# Nanobody mutants against a plasmid maintenance system killer protein

The target was a bacterial plasmid maintenance system killer protein.

Target sequence: MNIYTEDEALIELLEEGCTNDKRYKKLPKDVIKGYIKAYNHLRAATRIEDLFRVGSLHYERLKGNLKDLESVRCTGRWRLIFKSSAIDGSLIITEIELIEISNHYGD

Starting nanobody, numbered sequentially along its chain: QVQLVETGGGLVQPGGSLRLSCTASGFTFQRHHIHWVRQAPGKGLEWLSSILWNSRTTSYADSVKGRFTISRDNAKNTLYLQMNSLQPDDTAVYFCARSYGVIFENDVDYWGQGTQVTVSS

This is the structural model for those sequences.
């Protein structure tokens, strides 16, 4: 299973614990730790139900306009937004694309 | 200065097609999600479609799914909406909108001026 993103800031947060990108440079350190922890849970998952079973993740599909996107909790109201791909007709995850970290979920 | 400028509106017959463009300037277009929204006469705003910064992740309202196609060209700082099979109920002012996050209702921070589309025989 492959996790990727074209957003260099998300990669910098994983590799360096900080970034100069304006969207994320002021993230609280506990949010960055929560993001890395959420990322590691995604990396360990083989199937969609593996994400449900980790209760602290609060895995959900987004509602409304971008309902094909998915989220897991980093900490508090901060969520990691991503899109998973599966083998046709299966719940086996083949790829996860990281999209963004958001604090607007669950207001 | 952030600018979003919609073009391509006009009068079209039922069943016809139009392609709208939204040209962006004054910000890093390739780092933002962009949306199409319309407002019919006497109605509220209706979200139509979104495309994320990655140019691949799209979503459509049920009312336009299968008829409208969103796309973007990050090299030209331009967002597009291909509208096919237009009907009188599609008559509206069409806006593009920028967002800094995927939660449309909370994250839209700038709007274009709009372009009129009129579908009438």
């Amino acid at each position: 299973m492959n996790i990727y993103t074209e957003d260099e800031a998300l990669i910098e947060l994983l590799e360096e614990g900080c970034t100069n990108d304006k969207r994320y440079k002021k993230l609280p350190k506990d949010v960055i730790k929560g993001y890395i922890k959420a990322y590691n849970h995604l990396r360990a998952a083989t199937r969609i139900e593996d994400l449900f079973r980790v209760g602290s993740l609060h895995y959900e599909r987004l509602k409304g306009n971008l309902k094909d996107l998915e989220s897991v909790r980093c900490t508090g109201r901060w969520r990691l937004i991503f899109k998973s791909s599966a083998i046709d007709g299966s719940l086996i995850i083949t790829e996860i694309e990281l999209i963004e970290i958001s604090n607007h979920y669950g207001d | 200065q952030v600018q979003l400028v919609e073009t391509g509106g006009g009068l079209v017959q039922p069943g016809g097609s139009l392609r709208l463009s939204c040209t962006a300037s004054g910000f890093t277009f390739q780092r933002h999600h962009i949306h199409w929204v319309r407002q019919a006469p006497g109605k509220g705003l209706e979200w139509l479609s979104s495309i994320l910064w990655n140019s691949r992740t799209t979503s459509y309202a049920d009312s336009v799914k299968g008829r409208f196609t969103i796309s973007r060209d990050n090299a030209k700082n331009t967002l597009y909406l291909q509208m096919n099979s237009l009907q009188p109920d599609d008559t509206a002012v069409y806006f593009c909108a920028r967002s800094y996050g995927v939660i449309f209702e909370n994250d839209v921070d700038y709007w274009g001026q709009g372009t009129q589309v009129t579908v009438s025989s």

All structures and binding outcomes here were computed, and none was measured.

## Mutant 1: p.Trp53Lys and p.Tyr100Gln

These mutations replaced two aromatic binder residues. Trp53 in CDR2 rested against target Glu6 and Asp7, while Tyr100 in CDR3 touched and hydrogen-bonded to target His104. Predicted affinity fell, and the starting design remained the baseline. The mutant could not be placed reliably, but flexible polar side chains may have been poor substitutes for broad rings.

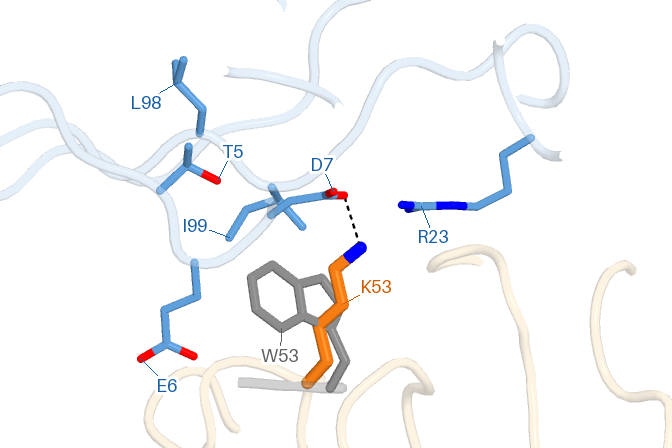
The p.Trp53Lys site near target Glu6, Asp7 and Ile99, with the old side chain gray, the new one orange and target residues blue. Dashes in these pictures mark polar contacts in a single prediction; only those that persist from model to model count as bonds in the text.

## Mutant 2: p.Ser59Lys and p.Asp107Asn

Binder Ser59 in CDR2 hydrogen-bonded to the backbone of target Asn65. Asp107 in CDR3 touched target His104 and lay near the similarly charged Glu100. The mutant was predicted to bind more weakly and was dropped. Its contacts were uncertain; any relief from charge repulsion may have been outweighed by losing the small serine.

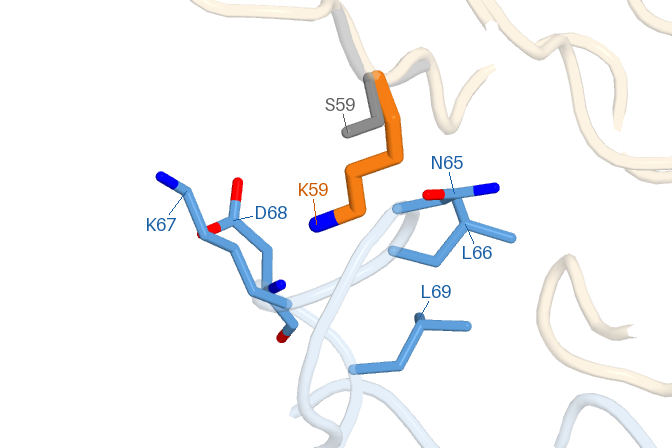
The p.Ser59Lys mutation laid onto the baseline pose, beside target Asn65, Leu66 and Lys67.

## Mutant 3: p.Asn54Tyr and p.Gly101Asn

Both mutations added bulk to the binder. Asn54 in CDR2 hydrogen-bonded to target Glu97, and Gly101 in CDR3 grazed target Glu100. Predicted affinity fell, so neither was kept. No dependable pose emerged, leaving a lost hydrogen bond or a crowded loop as possible causes.

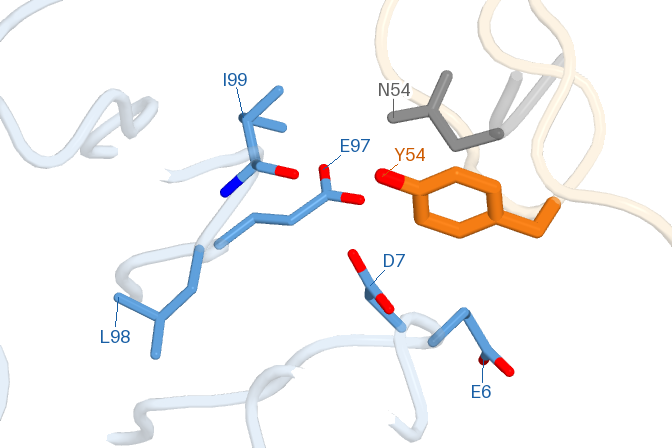
The p.Asn54Tyr site with target Glu6, Glu97 and Ile99.

## Mutant 4: p.Trp53Arg and p.Tyr100Gln

Arginine replaced binder Trp53, which lay against target Glu6 and Asp7, and glutamine again replaced Tyr100, the partner of target His104. This pair was predicted to bind more weakly than the baseline and was set aside. Its placement was unclear. Apparently neither lysine nor arginine near the acidic patch could compensate for removing both rings.

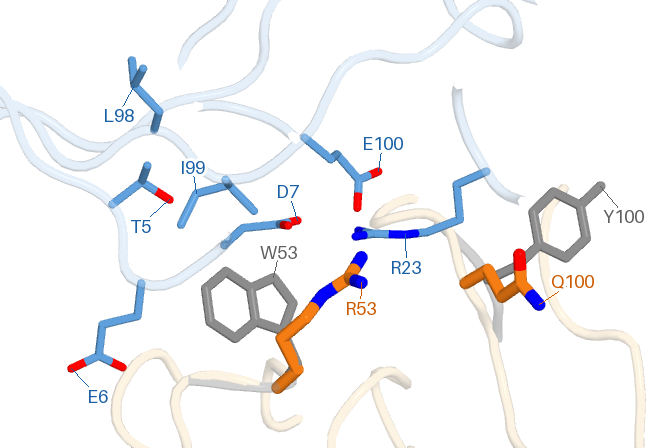
The p.Trp53Arg and p.Tyr100Gln mutations laid onto the baseline pose, with target Glu6, Asp7 and Glu100.

## Mutant 5: p.Glu105Arg

This mutation reversed the charge of binder Glu105, a CDR3 residue that only brushed target Asn65. Predicted affinity fell, and glutamate stayed. The mutant had no trustworthy pose, and the marginal original contact did not explain the loss.

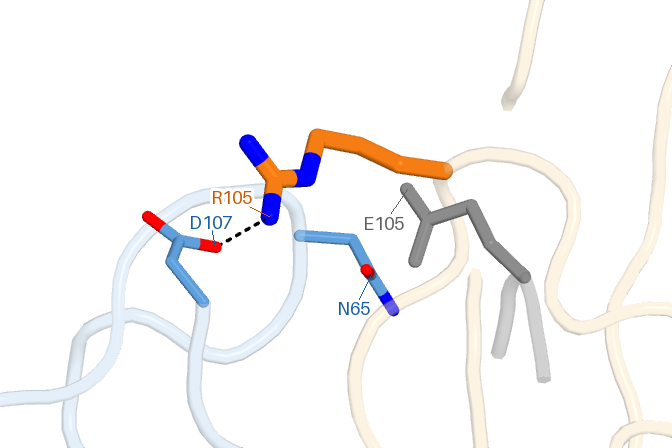
The p.Glu105Arg site with the target's Asn65 and Asp107.

## Mutant 6: p.Leu52Phe and p.Arg56Tyr

Two rings entered the binder's CDR2. Leu52 had nestled against target Leu66, Leu69 and Ile99, while Arg56 formed salt bridges with target Glu6 and Glu97. The mutant was predicted to bind more weakly, leaving the baseline unchanged. Its new contacts were unresolved, but neutral tyrosine could not preserve the salt bridges, and phenylalanine may have fitted the hydrophobic patch poorly.

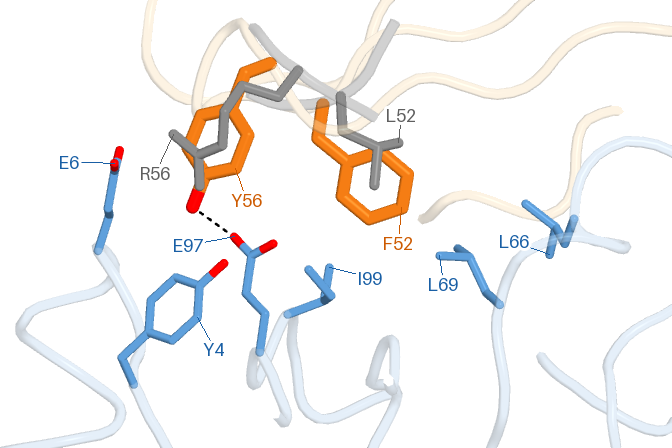
The p.Leu52Phe and p.Arg56Tyr sites with target Glu6, Leu66, Leu69 and Glu97.

## Mutant 7: p.Ile103Tyr

Tyrosine replaced binder Ile103, a CDR3 residue that leaned on target Leu62. Predicted affinity rose, and this mutant became the baseline. Tyr103 retained Leu62 and also reached target Leu66, Ile81 and His104, although binder Leu52 lost its contact with Leu66. The larger ring probably covered this mostly hydrophobic surface more fully.

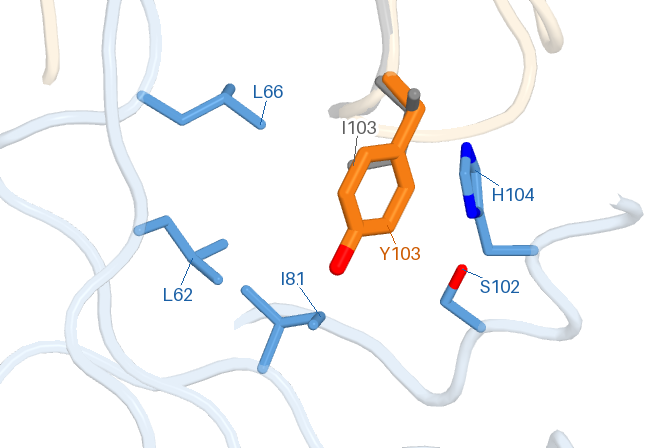
The p.Ile103Tyr site among target Leu62, Leu66, Ile81 and His104.

## Mutant 8: p.Thr57Ala and p.Ser59His

In the binder's CDR2, Thr57 lightly touched target Leu69 and Lys83, and Ser59 hydrogen-bonded to the backbone of target Asn65. Predicted affinity fell sharply, and the pair was discarded. No reliable pose was obtained. Together with mutant 2, this suggested limited room at position 59, though neither mutant changed it alone.

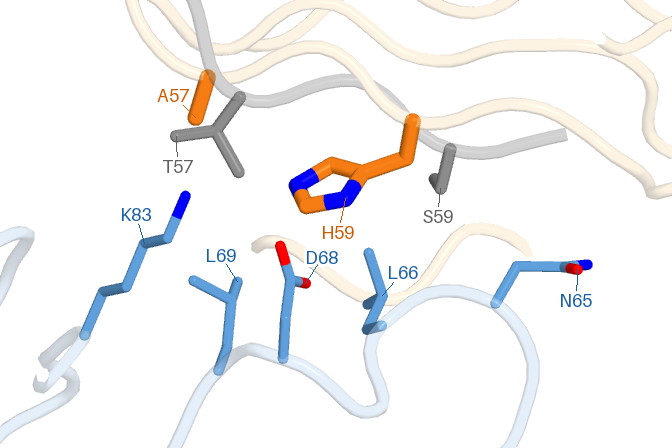
The p.Thr57Ala and p.Ser59His sites with target Asn65, Leu69 and Lys83.

## Mutant 9: p.His33Tyr

Binder His33 in CDR1 hydrogen-bonded to target Glu100. With tyrosine there, the nanobody was predicted to bind far more weakly, so histidine was retained. The new geometry was uncertain, but the longer side chain probably could not present its hydroxyl to the carboxylate without displacing its neighbours.

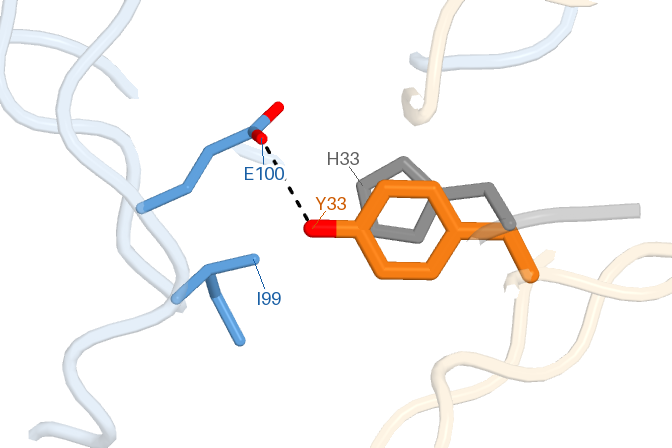
The p.His33Tyr site beside target Ile99 and Glu100.

## Mutant 10: p.Ser50Thr

This mutation added a methyl group to binder Ser50 in CDR2, which by then only skimmed target Asn65. Predicted affinity was essentially unchanged, and the baseline kept serine. Thr50 made the same faint contact, suggesting that the methyl was tolerated but contributed little.

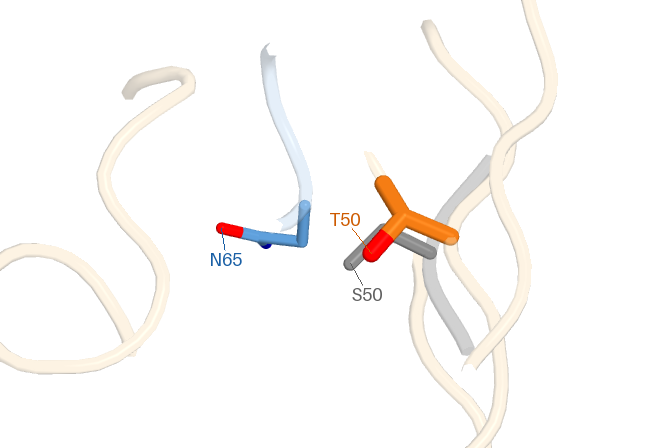
The p.Ser50Thr site beside target Asn65.

## Mutant 11: p.Leu52Gly and p.Arg56Tyr

Binder Leu52 sat against target Leu69, and Arg56 paired with target Glu6 and Glu97. Replacing both brought a large fall in predicted affinity, and the baseline stood. The mutant could not be positioned with confidence. It likely lost hydrophobic packing and charge pairing together, and glycine may also have loosened CDR2.

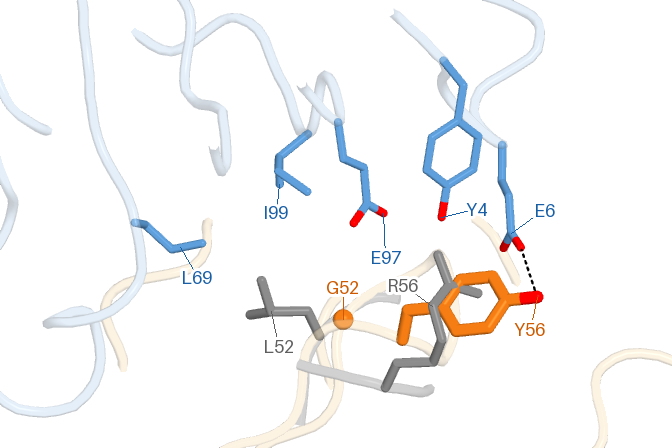
The p.Leu52Gly and p.Arg56Tyr sites with target Glu6, Leu69 and Glu97.

## Mutant 12: p.Gln30Arg and p.Asn106Thr

Binder Gln30 in CDR1 had no consistent target contact, while Asn106 in CDR3 lay against target His104. The mutant was predicted to bind more tightly, and both mutations joined the baseline. Arg30 formed a salt bridge with target Glu8, as did the neighbouring binder Arg31, whereas Thr106 only grazed His104. The new charge pairing was a plausible cause, but the mutations were not tested separately.

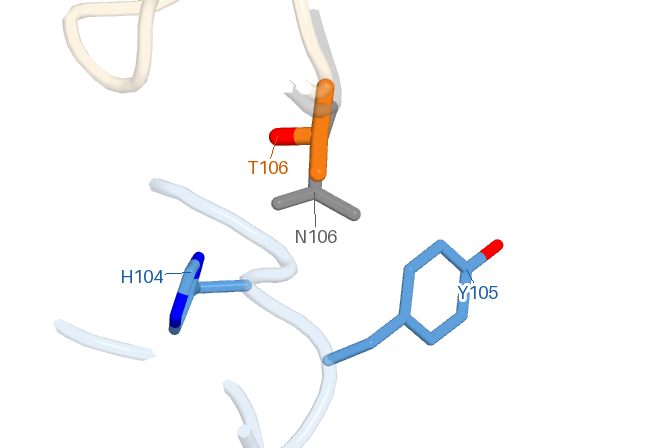
The p.Asn106Thr site with target His104 and Tyr105.

## Mutant 13: p.Arg30Tyr and p.Asn54His

Binder Arg30 paired with target Glu8, and Asn54 hydrogen-bonded to target Glu97. Predicted affinity fell steeply, so neither mutation was carried forward.

Tyr30 found no stable partner, and His54 lay against target Glu6 and Ile99 instead of bonding to Glu97. Elsewhere in the binder, Arg31 lost its bridge to target Glu8, Leu52 left target Leu69, and Trp53 lost a hydrogen bond to the target's Ile99 backbone. New contacts from binder Trp47 to target Gly64 and from binder Arg56 to target Tyr4 apparently did not make up for these losses.

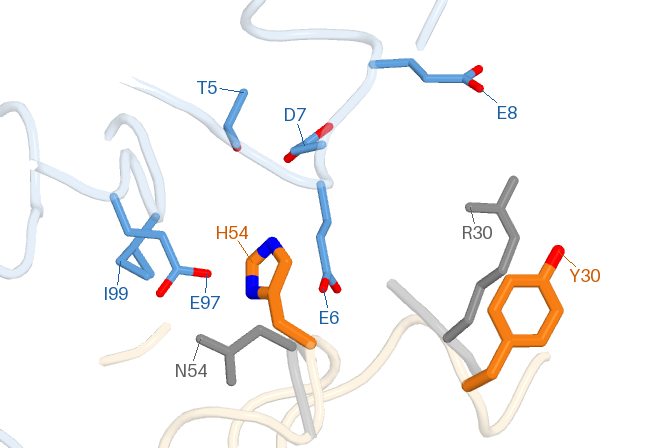
The p.Arg30Tyr and p.Asn54His sites with target Glu6, Glu8, Glu97 and Ile99.

## Mutant 14: p.Arg56Asn

A shorter, neutral residue replaced binder Arg56, which bridged to target Glu6 and Glu97. The mutant was predicted to bind more weakly and was not kept. Asn56 made only glancing contact with target Lys83 and Glu97. This single mutation supported the inference that the acidic site favoured arginine's reach and charge.

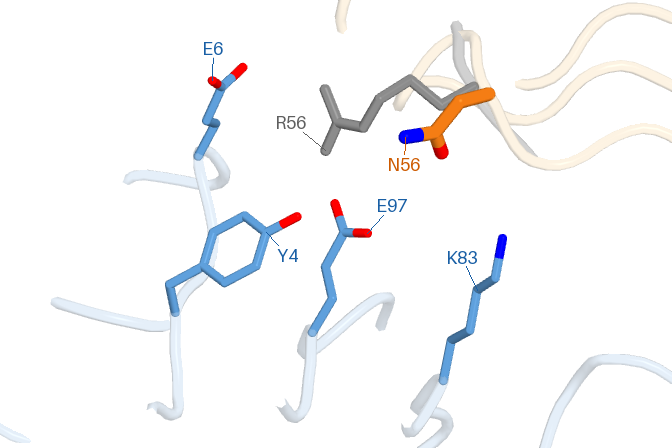
The p.Arg56Asn site with target Glu6, Lys83 and Glu97.

## Mutant 15: p.Arg31Lys and p.His32Tyr

In CDR1, binder Arg31 hydrogen-bonded to the target's Glu6 backbone, touched Asp7 and paired with Glu8, while lying near the positive target Arg23. Binder His32 had no persistent contact. Predicted affinity rose, and both mutations entered the baseline.

Lys31 formed a salt bridge with target Asp21 instead, and both new residues rested against Arg23, although lysine still placed a like charge near it. Aromatic rings often interact favourably with arginine, so the gain could have come from Tyr32, the new salt bridge or both.

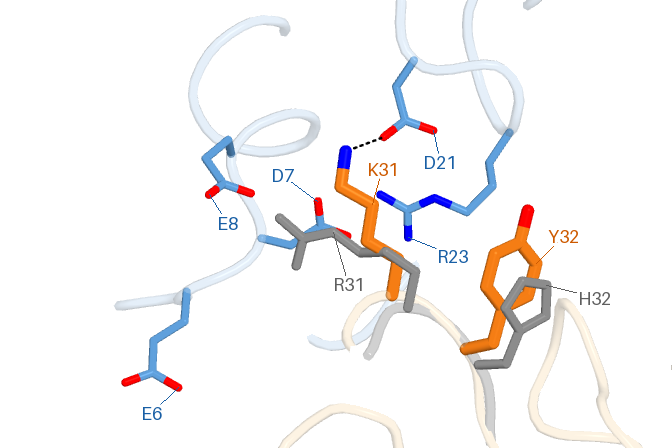
The p.Arg31Lys and p.His32Tyr sites with target Glu8, Asp21 and Arg23.

## Mutant 16: p.His33Glu and p.Gly101Ala

Both binder positions faced target Glu100, with His33 hydrogen-bonding to it and Gly101 just brushing it. The mutant was predicted to bind much more weakly and was dropped. It gave no convincing pose. Repulsion between the two glutamates was a likely contributor, and alanine may have crowded CDR3.

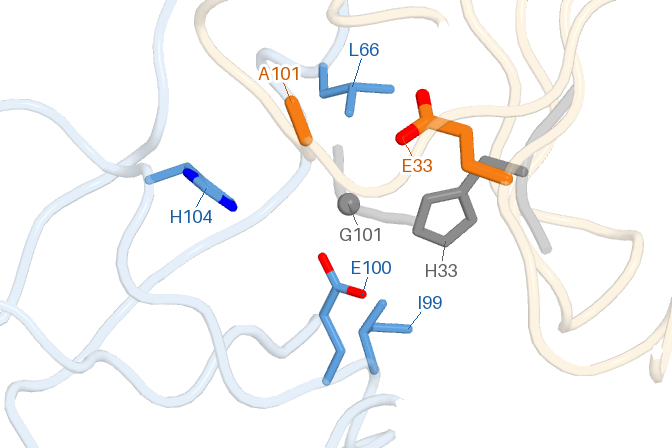
The p.His33Glu and p.Gly101Ala sites with target Ile99, Glu100 and His104.

## The final design

Mutant 15 was the best design overall, carrying p.Gln30Arg, p.Arg31Lys, p.His32Tyr, p.Ile103Tyr and p.Asn106Thr. It was predicted to bind far more tightly than the start, with moderate confidence in its modelled interface.

Final sequence: QVQLVETGGGLVQPGGSLRLSCTASGFTFRKYHIHWVRQAPGKGLEWLSSILWNSRTTSYADSVKGRFTISRDNAKNTLYLQMNSLQPDDTAVYFCARSYGVYFETDVDYWGQGTQVTVSS

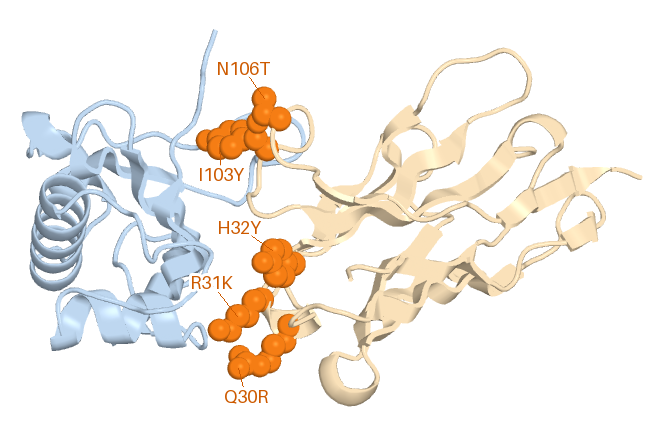
The final complex, with the target pale blue, the binder pale orange and side chains that differ from the start as orange spheres.

## What this target wants from a binder

The predictions favoured long, positive side chains facing the target's acidic residues. In the final model, binder Arg30, Lys31 and Arg56 paired with target Glu8, Asp21 and Glu97, respectively. Compact hydrogen-bonding residues complemented them, with binder His33 meeting target Glu100 and Asn54 meeting Glu97.

They also favoured hydrophobic and aromatic cover. Binder Leu52, Val102 and Tyr103 covered the target's Leu66 and Leu69 patch, and the Val102 backbone hydrogen-bonded to Glu100. Tyr103, which also reached target His104, was the only gain isolated by a single mutation. Binder Trp53 lay across target Glu6, Asp7 and Ile99, Tyr32 against target Arg23, and Trp47 and Ser59 against target Asn65.

The clearest changes to avoid were tyrosine at binder position 33, asparagine at 56 and arginine at 105, each of which lowered predicted affinity alone. More tentatively, since these mutations came in pairs, the predictions favoured keeping Leu52 and the rings at 53 and 100, placing no acid at 33, and adding no bulk at 54, 59 or 101.